# Tuning a minibinder against an actinomycete thioesterase domain-containing protein

The starting design is a 64-residue minibinder that rests two helices and their connecting loop against strands and loops of its target, a thioesterase domain-containing protein from Actinomycetes.

Starting design: RRLTKDERAVEILKRVLLAHPGGKVPLSSKAREFIEKLGLDPDNVTAAEFERAGEEYLERKRRQ

Target: MTVVDNPAGDDFIARWNDFYEGLDDIAVTLELYPISGTSEEVVVGMPLRPAIAQPAGMFSAPSMFGLADVAGTWLAMLNTPEGVFPLAVQSSLNVVSNTKEGHAIATATLVRAGRTLIVTDTKVCDELGKLLTNVVTTYVVPAR

A model of the two together, with the target as the first chain:
Amino acid sequence: MTVVDNPAGDDFIARWNDFYEGLDDIAVTLELYPISGTSEEVVVGMPLRPAIAQPAGMFSAPSMFGLADVAGTWLAMLNTPEGVFPLAVQSSLNVVSNTKEGHAIATATLVRAGRTLIVTDTKVCDELGKLLTNVVTTYVVPAR
Amino acid sequence: RRLTKDERAVEILKRVLLAHPGGKVPLSSKAREFIEKLGLDPDNVTAAEFERAGEEYLERKRRQ
């Protein structure tokens, strides 16, 4: 079972498990796992695997972007009405370091959460907080 | 409430341990060293053991 244990009854982890159950999605392909999530912050992890590594054995830039995109999108979803899905329209990615082992951890926080626009800042770090990649994404919130 | 850097690192590593109890992907050498610094065996540590030791570590850090 790929379901993450949720002994504390954390609402975000339950929603994550329900959302991906039985889906073919990039989050499943990357083996992303939920760490925590509120309307102010989402934290998601990704293990390094050969399938997502670049030729030198470090995280590929596409994999780190996928991790950050999923974390930011969850944060945007937690800031939009139920039944409305925020649409990413712009991202910038800066790879500033990397690693050959362990996990990458994305922490998404809000730059702005307006009625029609949400902007997230997602920092991808190693297990102890060293910055690897930073992604800033703008979402459009469709009218209902 | 905003977590400090050390509090975030302890919480994140605890969650990594919870998410991967079977050890599918080995922890980084830095994460293993941190677990050893807390007096734990990185090849045989539970999330609960790590959380307890991590809380003690954070308390000592605050006194420095």
């Amino acid at each position: 079972m790929t379901v993450v244990d949720n002994p504390a009854g954390d609402d975000f982890i339950a929603r994550w498990n329900d959302f991906y159950e039985g889906l073919d999605d990039i989050a499943v392909t990357l083996e992303l796992y939920p760490i925590s999530g509120t309307s102010e912050e989402v934290v998601v992890g990704m293990p390094l695997r050969p399938a997502i590594a670049q030729p030198a054995g470090m995280f590929s830039a596409p994999s780190m972007f996928g991790l950050a995109d999923v974390a930011g999108t969850w944060l945007a979803m937690l800031n939009t009405p139920e039944g409305v899905f925020p649409l990413a329209v712009q991202s910038s990615l800066n790879v500033v370091s990397n690693t050959k082992e362990g996990h990458a951890i994305a922490t998404a926080t809000l730059v702005r959460a307006g009625r029609t626009l949400i902007v997230t800042d997602t920092k991808v770090c190693d297990e102890l907080g060293k910055l690897l990649t930073n992604v800033v994404t703008t979402y459009v919130v469709p009218a209902r | 409430r905003r977590l400090t850097k050390d509090e975030r690192a302890v919480e994140i590593l605890k969650r990594v341990l919870l998410a991967h109890p079977g050890g599918k992907v080995p922890l980084s050498s830095k994460a293993r060293e941190f677990i050893e610094k807390l007096g734990l065996d990185p090849d045989n540590v539970t999330a609960a053991e790590f959380e307890r030791a991590g809380e003690e570590y954070l308390e000592r850090k605050r006194r420095q």

The binder's first helix lies across target Tyr33, Ile35, His103, Ile105 and Leu128. Its loop and second helix meet target Glu101, Glu127 and Leu128.

All structures and binding outcomes here are predictions from modeled interfaces, not measurements. Each step mutates the parent, the best design so far.

## 1. p.Lys5Arg

Binder Lys5, in the first helix, grazes target Leu128. Does arginine make a difference?

Predicted binding is essentially unchanged, and the parent stays. Arginine only brushes target Leu128 and Lys130, suggesting a peripheral position.

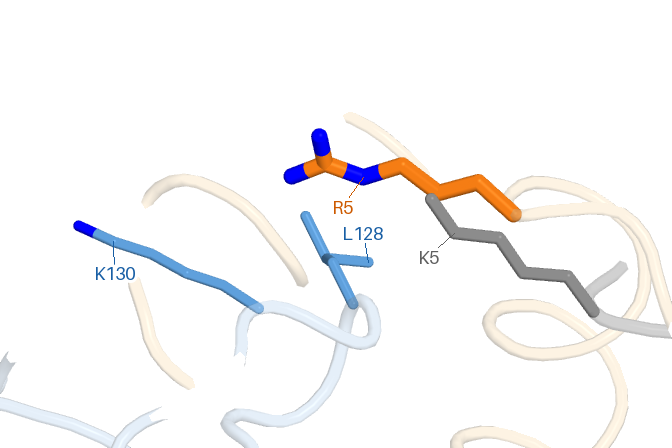
The p.Lys5Arg site near target Leu128 and Lys130, with the old side chain gray, the new one orange and target residues blue. Throughout, dashed lines are the polar contacts of just the one model drawn; only those that persist from model to model count as bonds in the text.

## 2. p.Val25Leu + p.Ser28His + p.Lys30Tyr

In the binder's loop, Val25 touches target Pro47, while Ser28 touches target Glu101 and hydrogen-bonds to Glu127. Second-helix Lys30 sits near target Lys130. What follows from replacing all three?

A large predicted loss follows, with no reliable placement of the binder. Losing serine's hydrogen bond may contribute, but the mutations cannot be separated.

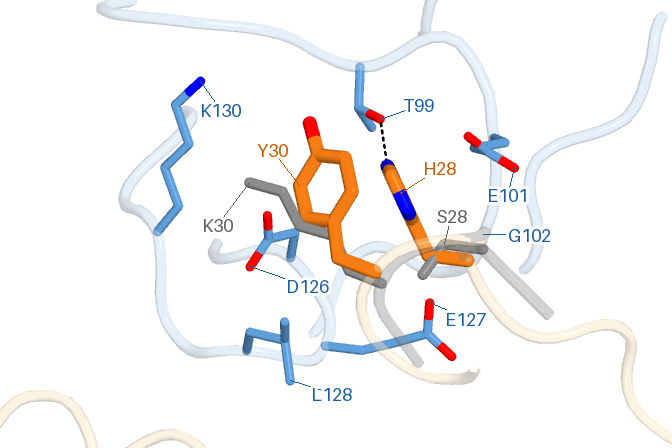
View of p.Ser28His + p.Lys30Tyr with target Glu101, Glu127 and Lys130.

## 3. p.Ile12Asn

Binder Ile12, in the first helix, rests against target Ile105. How does a polar residue fare here?

Predicted binding is improved, making this the parent. Asparagine keeps the Ile105 contact, reaches target Glu127 and hydrogen-bonds to the backbone of target Asp126. That bond, impossible for isoleucine's side chain, plausibly helps, as may a new backbone bond between binder Leu13 and target Glu127.

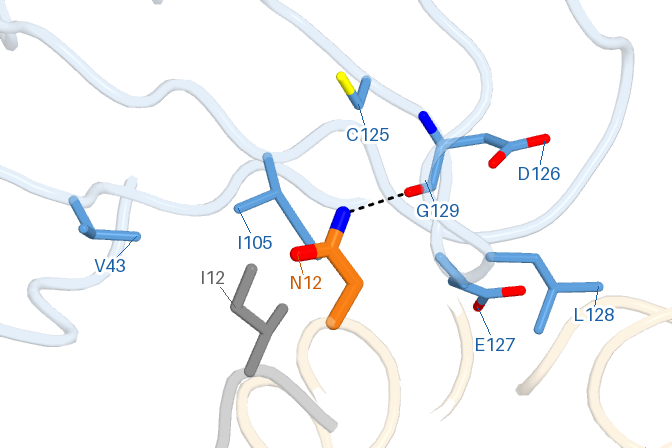
View of p.Ile12Asn with target Ile105, Asp126 and Glu127.

## 4. p.Leu13Lys

Binder Leu13 bonds to target Glu127, backbone to backbone. Does switching its side chain to lysine matter?

The variant is predicted to bind far more weakly, and its pose is uncertain. A backbone contact does not explain this, though leucine may help hold the helix in place.

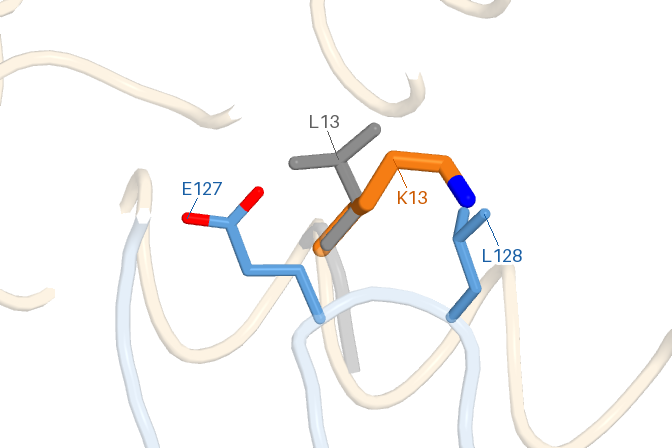
View of p.Leu13Lys with target Glu127 and Leu128.

## 5. p.Arg15Ile

Binder Arg15, in the first helix, lies across target Ile35 and Val43 and forms a salt bridge with Glu41. What does isoleucine do?

It is expected to hurt greatly. Of those partners only Ile35 remains, and binder Pro26 loses its backbone bond to target His103. The site probably favors a longer side chain with a positive tip.

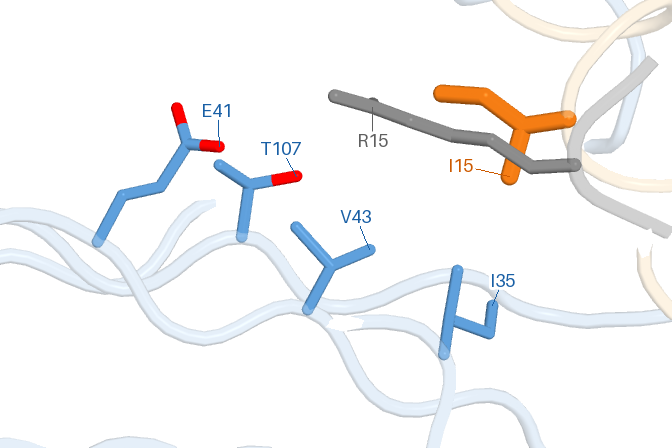
View of p.Arg15Ile with target Ile35, Glu41 and Val43.

## 6. p.Arg15Glu + p.Val16Ser + p.Leu27Phe

Binder Arg15 pairs with target Glu41, binder Val16 covers target His103 and Ile105, and binder Leu27 skims target Glu127. How does this trio of mutations fare?

The calculation strongly disfavors it and finds no convincing pose. Charge reversal near Glu41 and lost hydrophobic packing are both plausible causes.

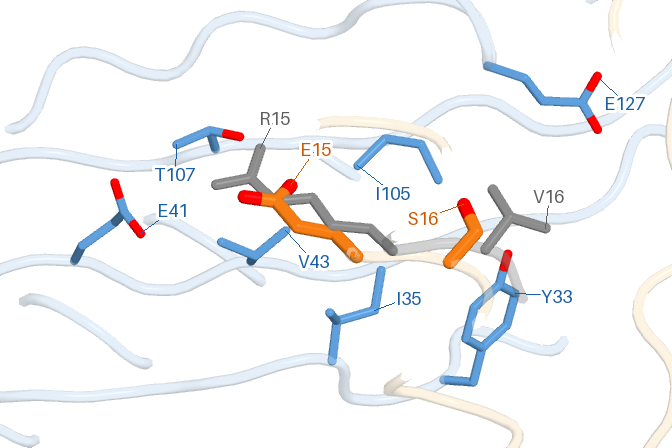
View of p.Arg15Glu + p.Val16Ser with target Ile35, Glu41 and Ile105.

## 7. p.Arg8Glu + p.Ala19Glu + p.His20Gln

Binder Arg8 grazes target Leu128 and Gly129. Where the first helix meets the loop, binder Ala19 and His20 touch target Tyr33. What do two acids and an amide bring?

Predicted binding is reduced. Glu19 adds contact with target Ile35 and Gln20 with target His103, but binder Pro26 loses its backbone bond. Added negative charge may suit this acidic target poorly at these positions.

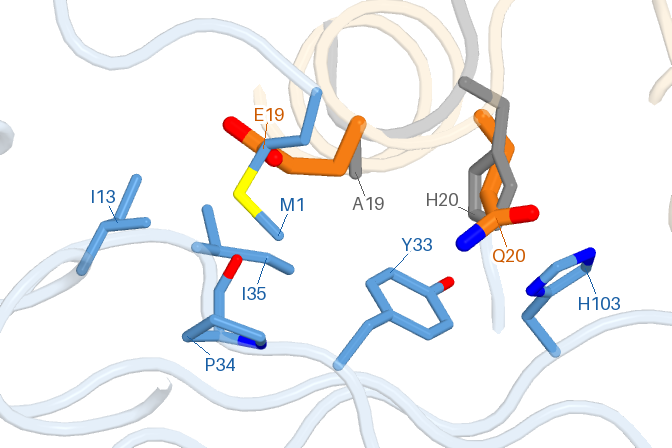
View of p.Ala19Glu + p.His20Gln with target Tyr33, Ile35 and His103.

## 8. p.Leu27Glu

Leu27, in the binder's loop, hardly reaches target Glu127. What happens with glutamate?

The result is a predicted loss. Glu27 hydrogen-bonds to target His103 and, through its backbone, to Glu127, but binder Asn12, Leu13 and Val16 each lose a contact. The loop's new bonds seem to come at the first helix's expense.

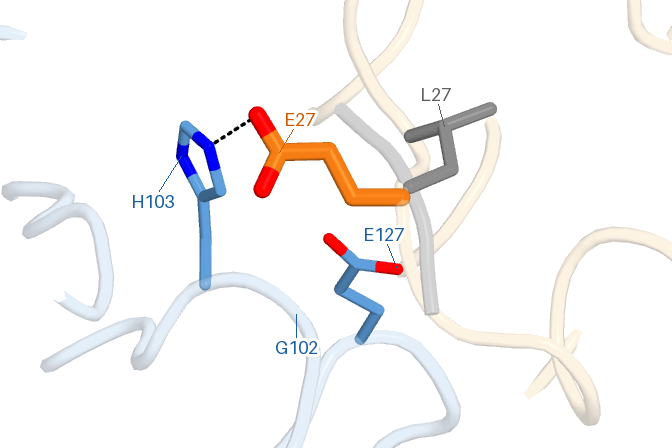
View of p.Leu27Glu with target His103 and Glu127.

## 9. p.Val16Tyr + p.His20Phe + p.Ala31Arg

Binder Val16 meets target His103 and Ile105, binder His20 meets target Tyr33, and second-helix Ala31 meets target Glu127. What if all three grow?

Predicted binding falls sharply, and no dependable pose emerges. Crowding is a reasonable guess, though no single mutation can be blamed.

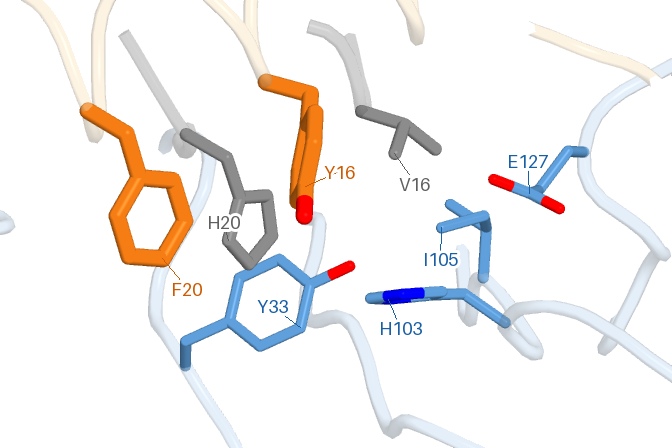
View of p.Val16Tyr + p.His20Phe with target Tyr33, His103 and Ile105.

## 10. p.Arg15Lys + p.Ala19Gly + p.Pro26Lys

Binder Arg15 contacts target Ile35, Glu41 and Val43, binder Ala19 touches target Tyr33, and binder Pro26 bonds through its backbone to target His103. How does this combination compare?

It brings a large predicted gain and becomes the parent. Lys15 gives up the salt bridge but spans target Ile35, Val43 and Ile105. Gly19 makes little contact, and Lys26 keeps the backbone bond.

Binder Ala9 gains a backbone bond to target Leu128, while binder Asn12 trades its earlier partners for target Leu128 and Gly129. The helix may sit better, but the credit belongs to the set.

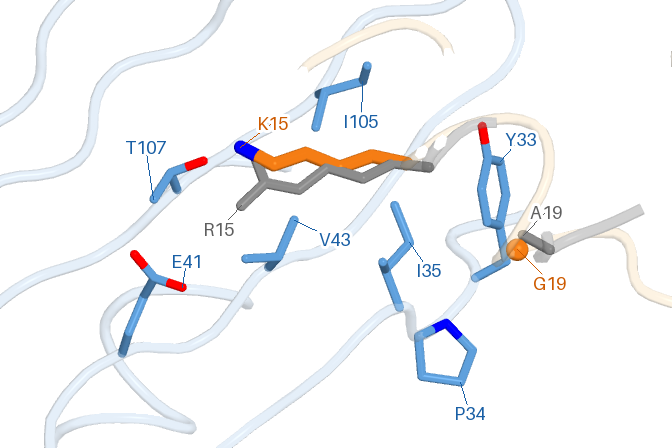
View of p.Arg15Lys + p.Ala19Gly with target Tyr33, Ile35, Val43 and Ile105.

## 11. p.Asn12Glu + p.Gly22Asp + p.Thr46Leu

Binder Asn12 now touches target Leu128 and Gly129, while binder loop residues Gly22 and Thr46 have no lasting partners on the target. What does changing them do?

This variant is predicted to bind more tightly and is carried forward. Glu12 lies against target Ile105, Cys125, Glu127 and Gly129. Asp22 approaches the like-charged target Asp5, and Leu46 makes no steady contact.

Binder Lys15 gains a hydrogen bond to target Thr107, and binder Pro21 settles against target Asp5 and Pro7. Glutamate's reach may help, though its effect is not isolated.

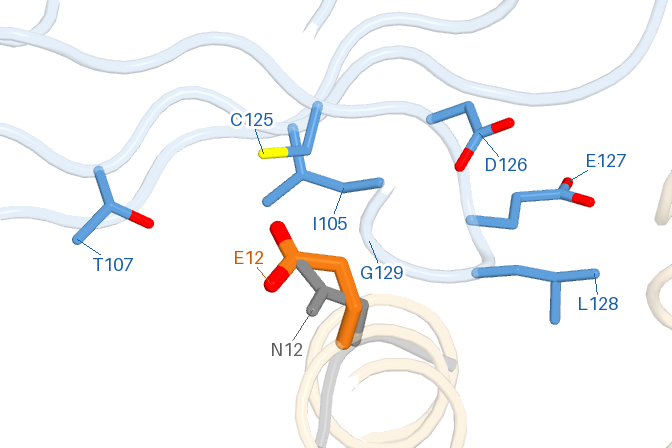
View of p.Asn12Glu with target Ile105, Cys125, Glu127 and Gly129.

## 12. p.Glu12Gln + p.Lys15Arg + p.Lys26Pro

Binder Glu12 and Lys15 share target Ile105, and binder Lys26 bonds to target His103. How does glutamine fare alongside two reversions?

Predicted binding is greatly reduced. Gln12 leaves target Ile105 and Cys125, and Arg15 loses Ile105 while regaining the salt bridge to target Glu41. Pro26 keeps the backbone bond, but binder Pro21 loses its contacts. The lost packing apparently outweighs the salt bridge.

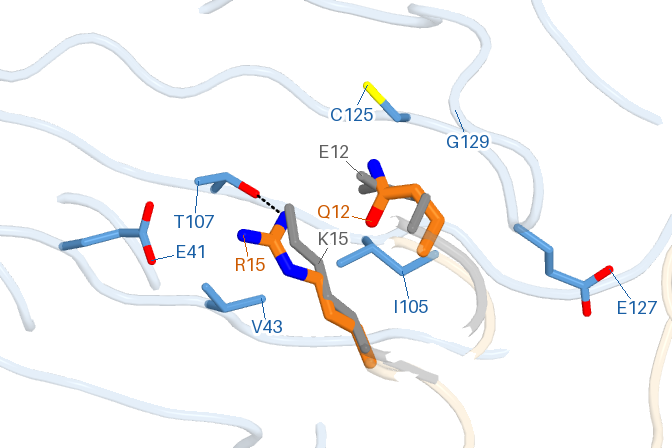
View of p.Glu12Gln + p.Lys15Arg with target Glu41, Ile105 and Cys125.

## 13. p.Glu12Gln + p.Gly19Ala + p.Asp22Gly

Binder Glu12 reaches target Ile105 and Cys125, binder Gly19 skims target Tyr33 through Ile35, and binder Asp22 neighbors target Asp5. Which way do these mutations move the prediction?

Together they are expected to hurt. Ala19 touches target Tyr33, the like-charge pairing disappears, and Gln12 bonds to the backbone of target Asp126. However, binder Gln12 and Lys15 both lose target Ile105, and Lys15 also loses Val43 and Thr107, which probably costs more.

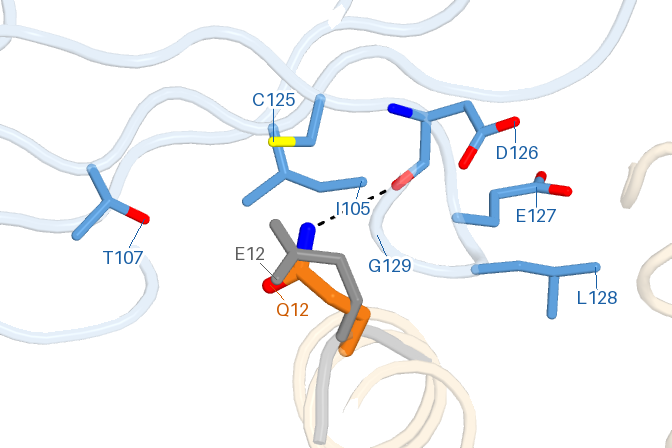
View of p.Glu12Gln with target Ile105, Cys125 and Asp126.

## 14. p.Pro21Val

Pro21, in the binder's loop, rests on target Asp5 and Pro7. How does similarly sized valine compare?

Valine causes a large predicted loss, keeping only the Pro7 contact. That change seems too small to explain the result, so proline's ring may also be shaping the loop.

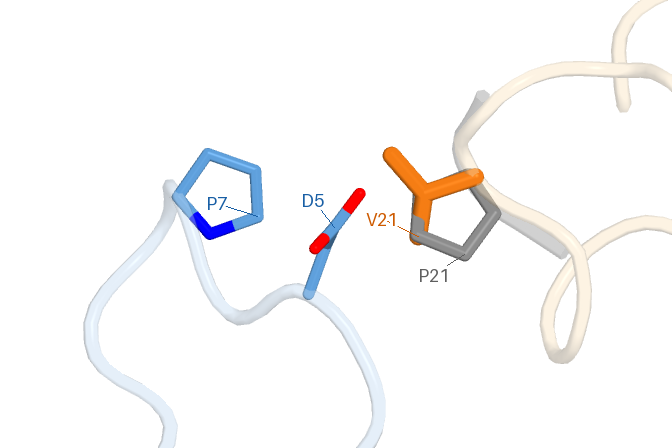
View of p.Pro21Val with target Asp5 and Pro7.

## 15. p.Arg8Pro + p.Ser28Leu + p.Phe34Val

Binder Arg8 grazes target Leu128, second-helix Phe34 presses against that leucine, and binder Ser28 hydrogen-bonds to target Glu127. What comes of replacing them?

The set is strongly disfavored by the calculation, leaving the binder's placement unresolved. Proline could disturb the helix, leucine lacks serine's hydroxyl, and valine has less reach than phenylalanine; any might contribute.

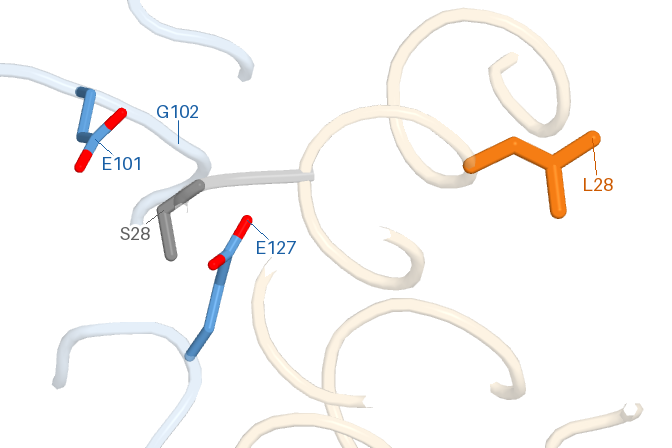
View of p.Ser28Leu, with the variant laid onto the parent's pose, beside target Glu101, Gly102 and Glu127.

## 16. p.Arg8Leu + p.His20Phe + p.Ser28His

Binder Arg8 skims target Leu128 and Gly129, binder His20 touches target Tyr33, and binder Ser28 bonds twice to target Glu127. What is the combined effect?

The design is predicted to bind more weakly. Leu8 stays peripheral and Phe20 adds target His103, but His28 keeps only the backbone bond of the two, and binder Phe34 leaves target Leu128. Serine's hydroxyl looks useful, although it is never tested alone.

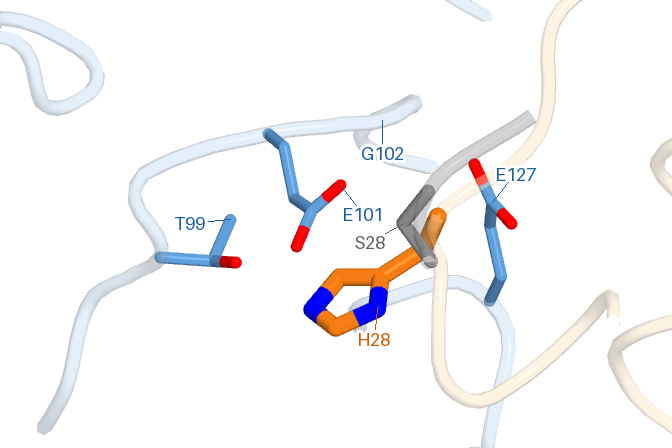
View of p.Ser28His with target Glu101 and Glu127.

## 17. p.Ala31Arg

Binder Ala31 sits against target Glu127. What does a long, positive side chain do here?

Predicted binding drops steeply, although arginine forms a salt bridge with Glu127 and bonds to its backbone. Binder Glu12, Leu13 and Lys15 each lose a contact, suggesting that the added bulk displaces the first helix.

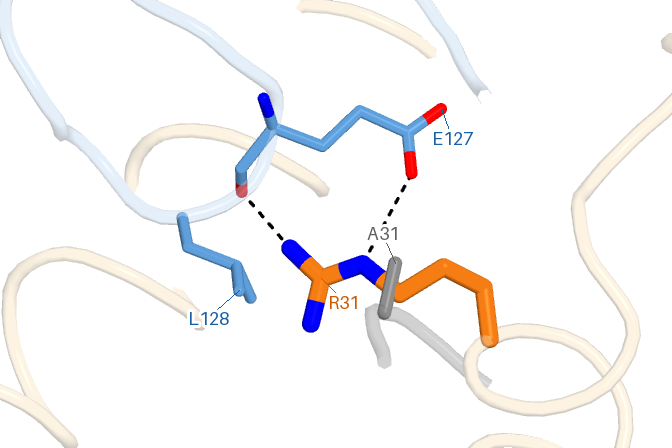
View of p.Ala31Arg with target Glu127 and Leu128.

## 18. p.Glu12Asn + p.Lys15Arg + p.Gly19Arg

Binder Glu12 and Lys15 cover target Ile105, while binder Gly19 only skims target Tyr33 through Ile35. How do asparagine and two arginines compare?

They give a predicted loss. Arg19 packs broadly and bonds to the backbone of target Pro34 and Ile35, and Asn12 retains Ile105. Yet Asn12 misses target Cys125, Arg15 misses Ile105, and binder Pro21 loses its contacts, which may outweigh the additions.

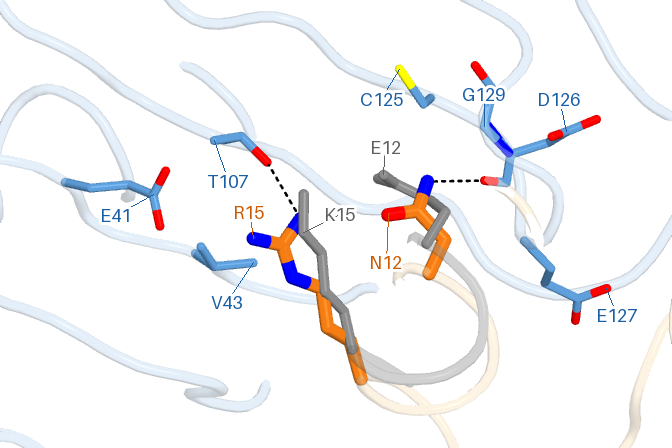
View of p.Glu12Asn + p.Lys15Arg with target Glu41, Thr107, Cys125 and Asp126.

## 19. p.Ala9Val

Binder Ala9, in the first helix, touches target Leu128 and shares a backbone hydrogen bond with it. What does valine change?

Predicted binding is reduced. Valine keeps the packing but loses the bond, while binder Glu12 leaves target Ile105 and binder Phe34 leaves Leu128. A branched side chain probably prevents close approach.

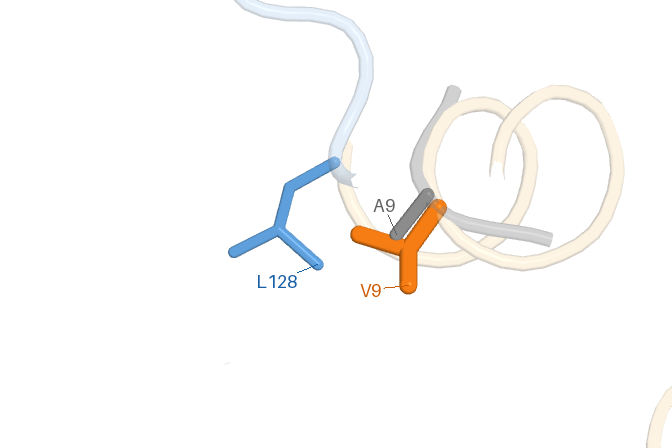
View of p.Ala9Val with target Leu128.

## What this target wants from a binder

The best design comes from step 11 and is predicted to bind far more tightly than the start, with a confidently modeled interface. It carries p.Ile12Glu + p.Arg15Lys + p.Ala19Gly + p.Gly22Asp + p.Pro26Lys + p.Thr46Leu.

Final design: RRLTKDERAVEELKKVLLGHPDGKVKLSSKAREFIEKLGLDPDNVLAAEFERAGEEYLERKRRQ

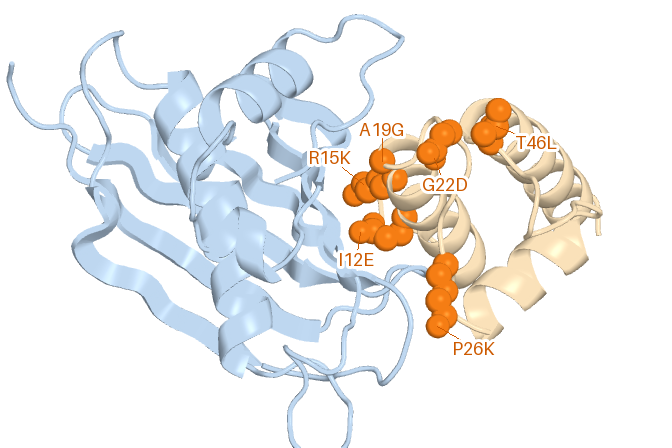
The final complex, with the target pale blue, the binder pale orange and side chains that differ from the start as orange spheres.

The predictions favor a closely seated first helix, with small Ala9 and hydrophobic Leu13 making backbone bonds to target Leu128 and Glu127. They favor long, polar-tipped Glu12 and Lys15, beside compact Val16, over the hydrophobic patch around target Ile105, though Glu12 and Lys15 each arrive with other mutations.

Further along the binder, they favor rigid Pro21 against target Asp5 and Pro7, and small Ala31 against target Glu127. Binder Ser28 and Ser29 supply modeled hydrogen bonds to target Glu127 and Glu101, while the rings of binder His20 and Phe34 cover target Tyr33 and Leu128.

The calculation disfavors added bulk at binder positions 9 and 31, lysine at 13, isoleucine at 15, valine at 21 and glutamate at 27. New salt bridges and hydrogen bonds are not expected to help when they cost the first helix its contacts.